The target is an NAD(P)H-dependent oxidoreductase from a Chloroflexia bacterium.

Target sequence: MVTVYRVAGIVGSLRAGSYNRALFRAAVSLLPERLQIVEAPILDVPLFNQDVEDAGDPPAVAGMRQAIESADGVLIFCPEYNAGIPGVLKNALDWASRAHDRQRVLSEKPVGIMGASDGRFGTMRSQLGMRALLSHLGMRMMPKPDVMIAQVETLVDDHGNLTDEKTRERIRDHLVAFHRWIDVFATAEPGKE

Starting binder sequence: GEQREKDIKDLFLIAEAIYNVIEKYKGMPTFGNVVPFIEWGLDFLEEEIEEVFDGDTDSDDYKELRELLEQLKQLLDDAN

Predicted complex (target, then binder):
Amino acid sequence: MVTVYRVAGIVGSLRAGSYNRALFRAAVSLLPERLQIVEAPILDVPLFNQDVEDAGDPPAVAGMRQAIESADGVLIFCPEYNAGIPGVLKNALDWASRAHDRQRVLSEKPVGIMGASDGRFGTMRSQLGMRALLSHLGMRMMPKPDVMIAQVETLVDDHGNLTDEKTRERIRDHLVAFHRWIDVFATAEPGKE
Amino acid sequence: GEQREKDIKDLFLIAEAIYNVIEKYKGMPTFGNVVPFIEWGLDFLEEEIEEVFDGDTDSDDYKELRELLEQLKQLLDDAN
Repeated sequence: MVTVYRVAGIVGSLRAGSYNRALFRAAVSLLPERLQIVEAPILDVPLFNQDVEDAGDPPAVAGMRQAIESADGVLIFCPEYNAGIPGVLKNALDWASRAHDRQRVLSEKPVGIMGASDGRFGTMRSQLGMRALLSHLGMRMMPKPDVMIAQVETLVDDHGNLTDEKTRERIRDHLVAFHRWIDVFATAEPGKE
Repeated sequence: GEQREKDIKDLFLIAEAIYNVIEKYKGMPTFGNVVPFIEWGLDFLEEEIEEVFDGDTDSDDYKELRELLEQLKQLLDDAN
């Protein structure tokens, strides 16, 4: 049986030149055969406002939620701003966590996290907050292997691509582990194929 | 050196981040789901303390960080 899992990728930085955009591109280039990533973009997701929600989810919110709902898992590419979760990523999760007609697109969804920063500890502090938040939201957070890429400015080429082979191996290993992580939950449920 | 002092400051900031996560989620019905990732943070902190100090266990900062680590473990146990 050939099982291909679709993953919604969420890049927690809006600027095109971000290191976490580079990390996302590297992950896409290193996908195992049975894993696909489609970006769930957050650029146009407005600040959460319940008056806006009450008038109907904006198209960007509805699109992001649909991408997550239809995915077998979520991969978050998490920068660290001010030792914490980026505001744009927190905002996207605040929208995604809303229950609509008793549907919760995040609950029980397998999730993995990677991050890159120019600091010594990579994105450890933002990932600590994110791992806690995602677990609080009921997601199936993959505990290991972690990807916290430190001093990432030394690991990219002149075009901003992550070319360091040891770093690419860590990303590859994480993606392989994430396929197995999704598979644990997909095959444990009765009637799943 | 200057790099070691920066690393030590960052270790104290990591300890603070762990404290803040414990305080934020303690008492919530979902706290049990969060505990393994607080433990992940504690394991990371312990490993990096030993790496940064590289056997220099006589340092006042080392002793303070080890004490904070144990206090955080106790805080987690008390909240759990």

All structures and effects on binding described here are computed rather than measured.

## Step 1: D10F and E48V

Together, D10F and E48V are predicted to impair binding severely. In the starting binder, D10 on helix 1 and E48 on helix 2 both lie against target F121, and E48 forms a salt bridge with target R120. Valine cannot supply that charge pairing, but the variant has no reliable placement on the target, so the cause remains open. The starting design stays the incumbent, the best design so far.

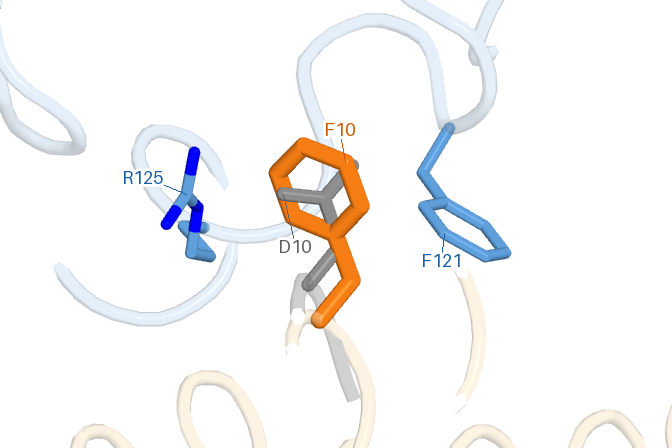
D10F near target F121 and R125, with the old side chain in gray, the new one in orange and target residues in blue. Each close-up shows one of several predicted models, with close polar atoms joined by dashes; some don't hold up in repeat predictions, and the text doesn't count them.

## Step 2: T30N

T30N scores below the incumbent. T30, in the loop between the binder's first two helices, both hydrogen-bonds to target H136 and rests against it. Asparagine bonds to the H136 backbone but loses the packing, which suggests that threonine's compact, branched shape matters alongside its polarity. T30 is retained.

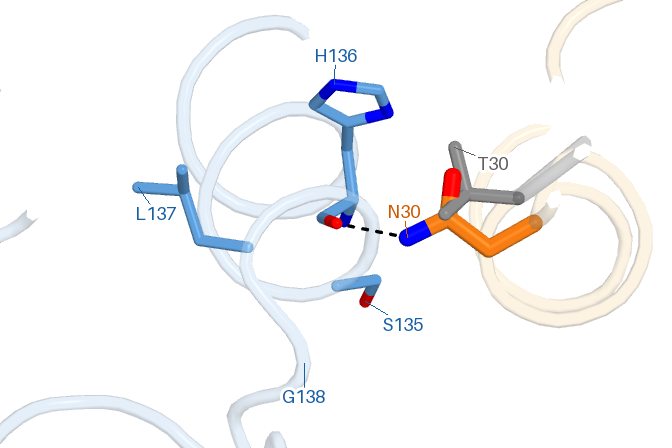
T30N with target S135, H136, L137 and G138.

## Step 3: F44W

F44W is computed to be favorable and is carried forward. On helix 2, F44 contacts target F121, M124 and M148, whereas tryptophan contacts only F121 and M124. Its broader ring may cover that nonpolar surface better, although the contacts alone do not explain the gain.

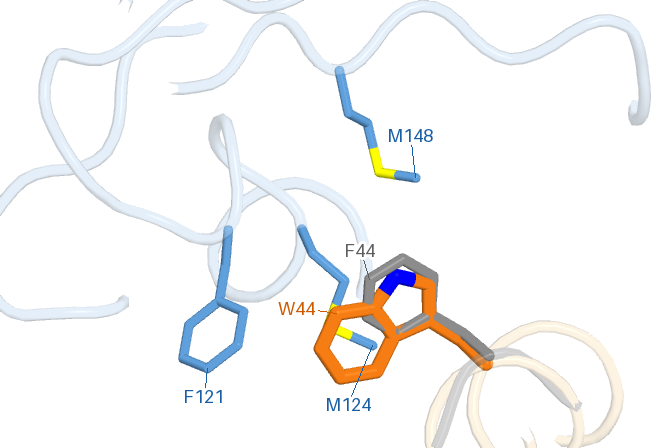
F44W with target F121, M124 and M148.

## Step 4: A17D and M28F

The combination of A17D and M28F is predicted to improve binding, and both mutations enter the incumbent. On helix 1, A17 only grazes target L128, while aspartate forms a salt bridge with target R125. In the loop, phenylalanine turns the marginal contact of M28 with target H136 into firm packing. Elsewhere, binder V34 picks up target S135, and binder I18 loosens against L128. Either mutation could account for the gain.

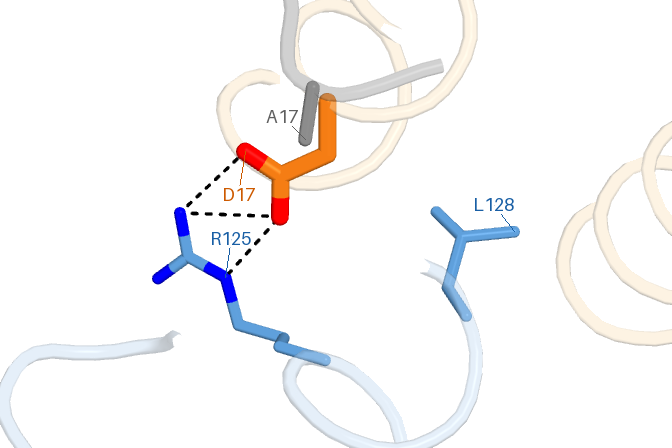
A17D with target R125 and L128.

## Step 5: W44F

The reversion W44F is predicted to be tolerated, scoring about level with the incumbent. Phenylalanine keeps the contacts with target F121 and M124 and recovers M148. The advantage of tryptophan in step 3 therefore does not reappear in this background, and either aromatic ring seems to suit the patch. W44 stays.

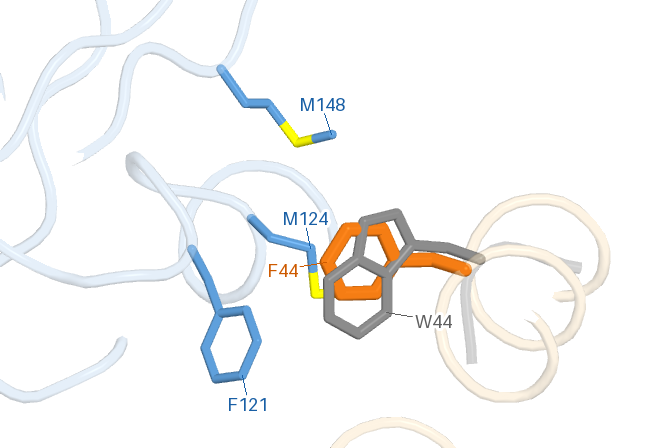
W44F with target F121, M124 and M148.

## Step 6: F28A

F28A leaves predicted binding essentially unchanged. Alanine gives up the ring's contact with target H136 and makes no persistent contact of its own. The packing of F28 thus appears dispensable, which points to A17D as the likelier source of the gain in step 4. The incumbent keeps F28.

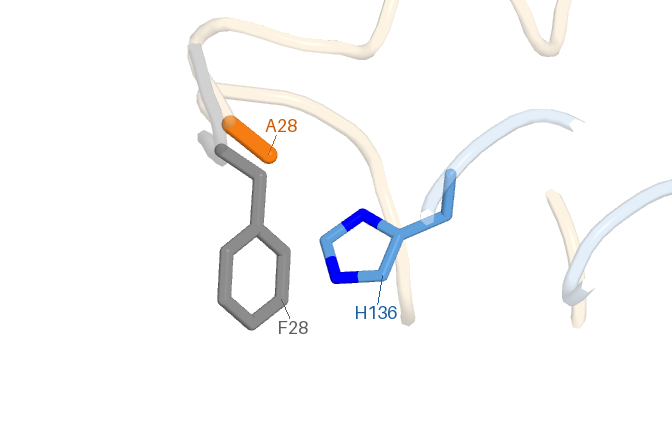
F28A with target H136.

## Step 7: I14Y and I18V

With I14Y and I18V, the design scores far below the incumbent. I14, on helix 1, nestles against target F121, M124 and R125. Tyrosine keeps M124 and reaches L128 but loses F121 and R125. Position 18 only brushes L128 as either isoleucine or valine, so suspicion falls mainly on the tyrosine, though this step cannot separate them. Neither mutation is kept.

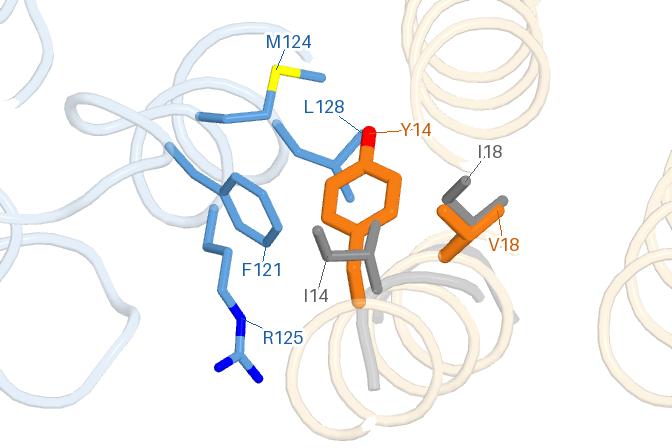
I14Y and I18V with target F121, M124, R125 and L128.

## Step 8: Y25L

Y25L is predicted to be highly damaging and is discarded. On helix 1, the ring of Y25 lies against target A132 and H136, both of which leucine scarcely reaches. Hydrophobicity alone seems insufficient here: the site probably needs the length and flat face of an aromatic side chain.

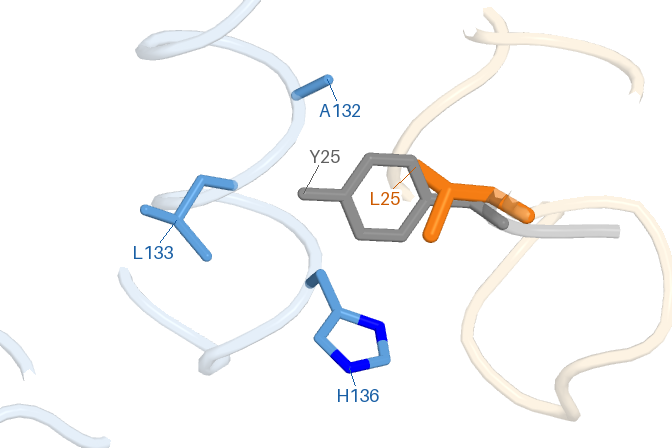
Y25L with target A132, L133 and H136.

## Step 9: I14Y

On its own, I14Y is computed to be strongly unfavorable, so it suffices for a loss like that in step 7. Tyrosine contacts target M124, R125 and L128 this time, but again misses F121. A long, rigid ring apparently fits poorly in the space that branched isoleucine fills. I14 remains.

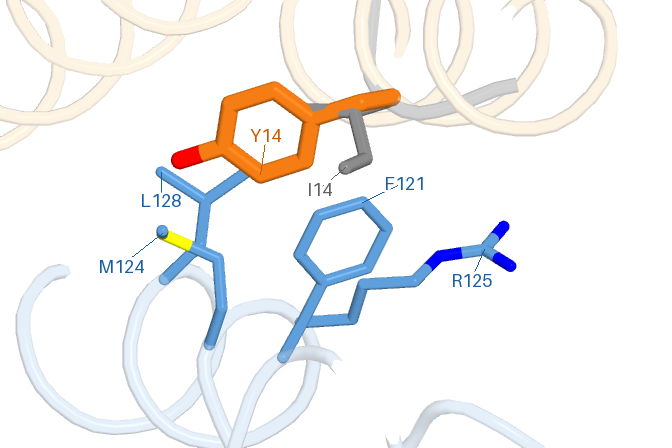
I14Y with target F121, M124, R125 and L128.

## Step 10: I14Q and V34T

A large impairment of binding is predicted for I14Q with V34T, and neither is adopted. Glutamine retains target R125 but loses the nonpolar F121 and M124. On helix 2, V34 contacts target A132, S135 and H136, while threonine holds only A132, and neighboring binder N33 also loses S135. Both mutations put polar groups into sites of nonpolar packing, and their shares of the loss are unresolved.

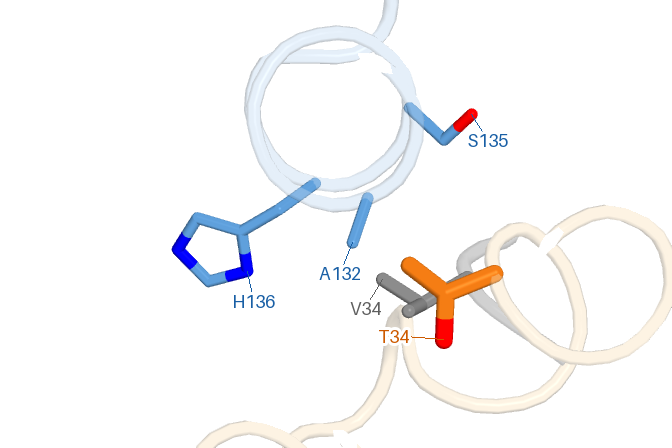
V34T with target A132, S135 and H136.

## Step 11: F37Q

F37Q is predicted to be advantageous and joins the incumbent. On helix 2, F37 lies against target R131, S135, M141 and P143. Glutamine gives up P143 but hydrogen-bonds to R131 and S135 while resting against R131, A132 and M141. This partly polar site probably suits an amide, which can satisfy polar groups that a phenyl ring merely covers.

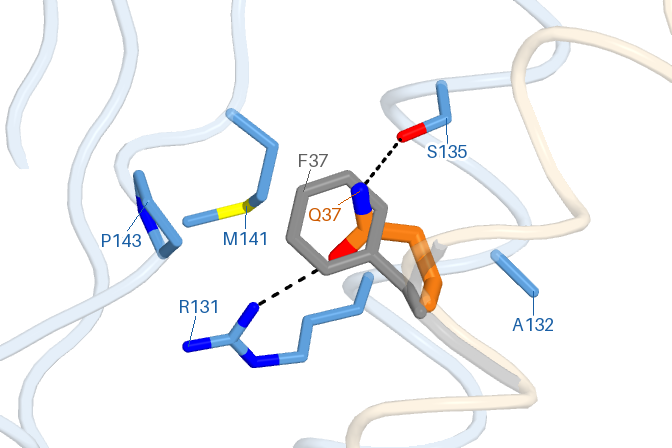
F37Q with target R131, A132, S135, M141 and P143.

## Step 12: D17W

D17W is computed to be unfavorable. Tryptophan trades the salt bridge with target R125 for nonpolar contact with target L128. As step 4 suggested, pairing with the arginine appears more valuable at this position than added bulk. The incumbent keeps D17.

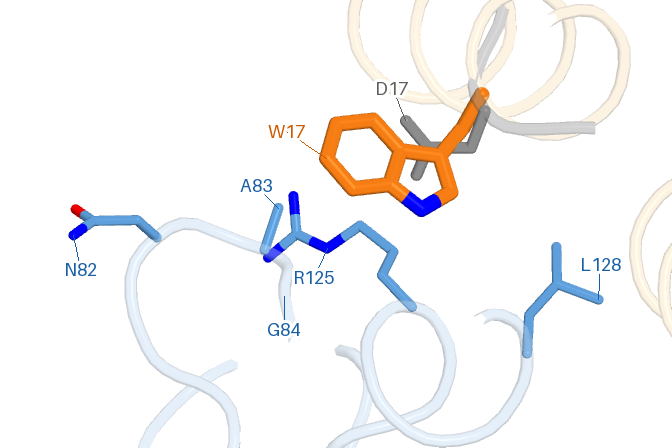
D17W with target N82, A83, G84, R125 and L128.

## Step 13: I14K and Q37T

The pairing of I14K and Q37T scores far below the incumbent and is dropped. Lysine still touches target F121 and R125 but loses M124, and it brings a positive charge near the arginine. The shorter threonine touches target R131 and A132 without glutamine's hydrogen bonds or its reach to M141. Binder W40 also loses its packing against target D146. Either mutation may contribute, although the result fits the earlier sensitivity of position 14.

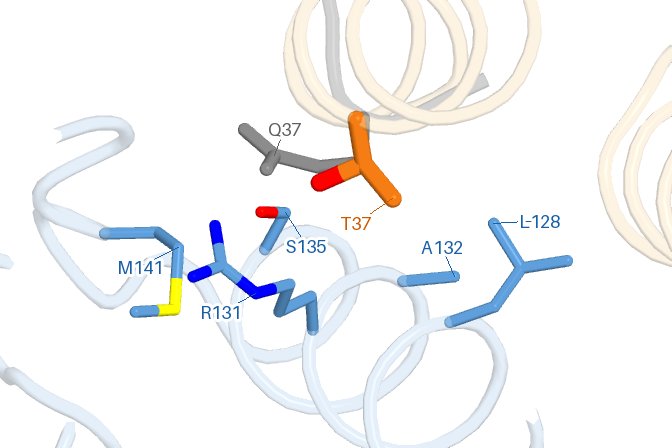
Q37T with target L128, R131, A132, S135 and M141.

## Step 14: D10E and Q37D

Together, D10E and Q37D are computed to be about neutral. Glutamate preserves the contact with target F121 but approaches the like-charged target E80, while binder D7 and L11 gain contact with F121. Aspartate at position 37 still touches target R131 and hydrogen-bonds to S135, but loses the bond to R131 and the contacts with A132 and M141. Gains and losses may cancel, so neither mutation is shown to be neutral alone. The incumbent is unchanged.

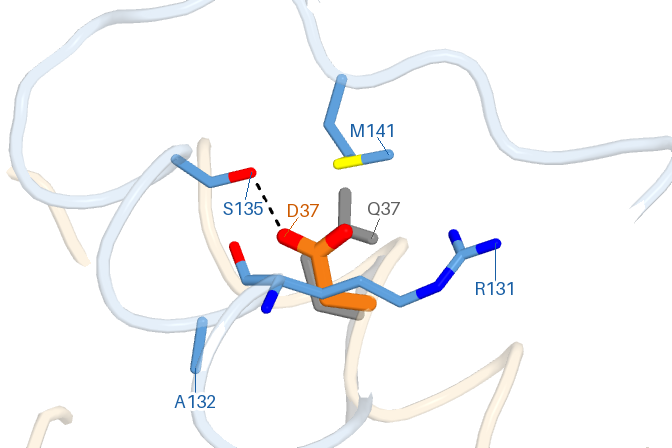
Q37D with target R131, A132, S135 and M141.

## Step 15: V34Q

V34Q is predicted to impair binding and is not kept. Valine sits against target A132 and H136. Glutamine contacts A132 and S135 and hydrogen-bonds to the A132 backbone, and the backbone of binder N33 gains a bond to S135. However, both position 34 and binder T30 lose H136, and binder Q37 loses A132. The longer polar side chain appears to disturb its neighbors more than the new hydrogen bonds repay.

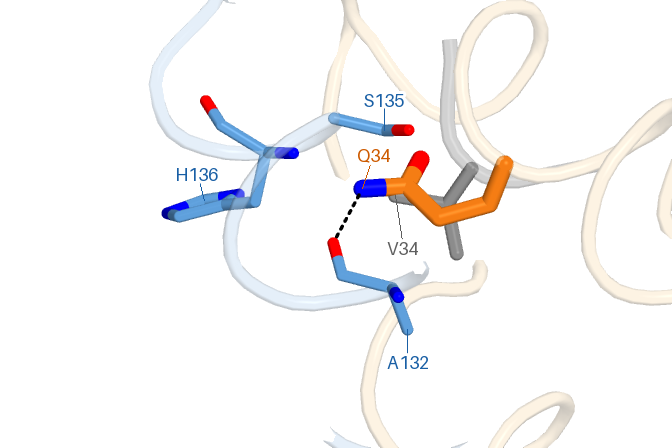
V34Q with target A132, S135 and H136.

## Step 16: I14E and T30A

I14E combined with T30A is predicted to be severely damaging, and the incumbent stands. The variant yields no dependable bound arrangement, so its contacts are unknown. Glutamate puts a charge where I14 meets target F121, M124 and R125, and alanine removes the hydroxyl with which T30 bonds to target H136. Either could be responsible, since both positions have already proved sensitive.

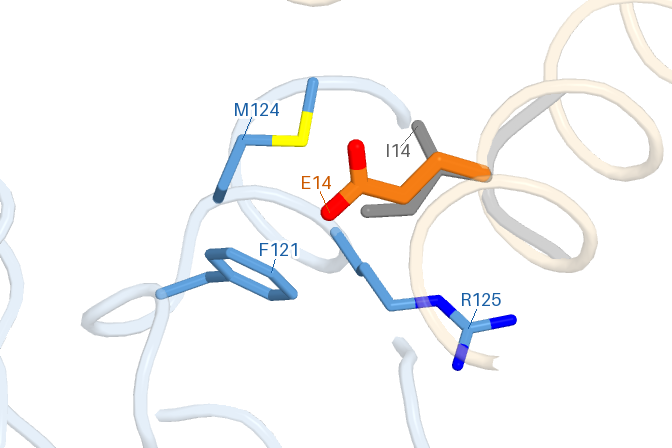
I14E with target F121, M124 and R125, with the variant laid onto the earlier design's pose.

## The resulting design

The best design is the incumbent from step 11, which carries A17D, M28F, F37Q and F44W. It scores far above the starting design, and its interface is predicted with confidence.

Final binder sequence: GEQREKDIKDLFLIAEDIYNVIEKYKGFPTFGNVVPQIEWGLDWLEEEIEEVFDGDTDSDDYKELRELLEQLKQLLDDAN

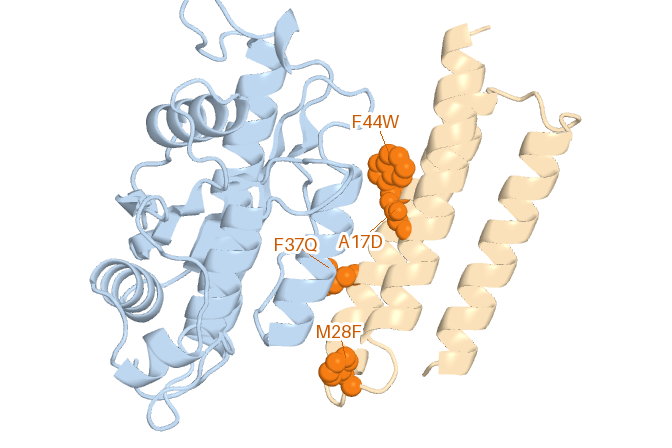
The final complex, with the target in pale blue, the binder in pale orange and side chains that differ from the start as orange spheres.

## What the predictions favor

Against target F121 and M124, the predictions favor a branched nonpolar side chain at binder position 14 and an aromatic at 44, where phenylalanine and tryptophan both serve. Every variant lacking I14 scores far lower, although only tyrosine is tested alone. Around target A132 and H136, they favor aromatic Y25, small nonpolar V34 and hydrogen-bonding T30, while the ring at 28 appears optional.

At the polar sites, they favor aspartate at binder position 17 to pair with target R125, and glutamine at 37 to bond with target R131 and S135. Binder D7 and E48 pair with target R120, and W40 spans target M124, Q127, L128, R131, D146 and M148, but none of these binder positions is tested individually.

The changes to avoid are bulky or polar replacements at 14, leucine at 25, asparagine at 30, glutamine at 34, tryptophan at 17, and D10F combined with E48V. New hydrogen bonds appear to help where the surrounding packing largely survives, and not where they displace the binder's contacts with target H136.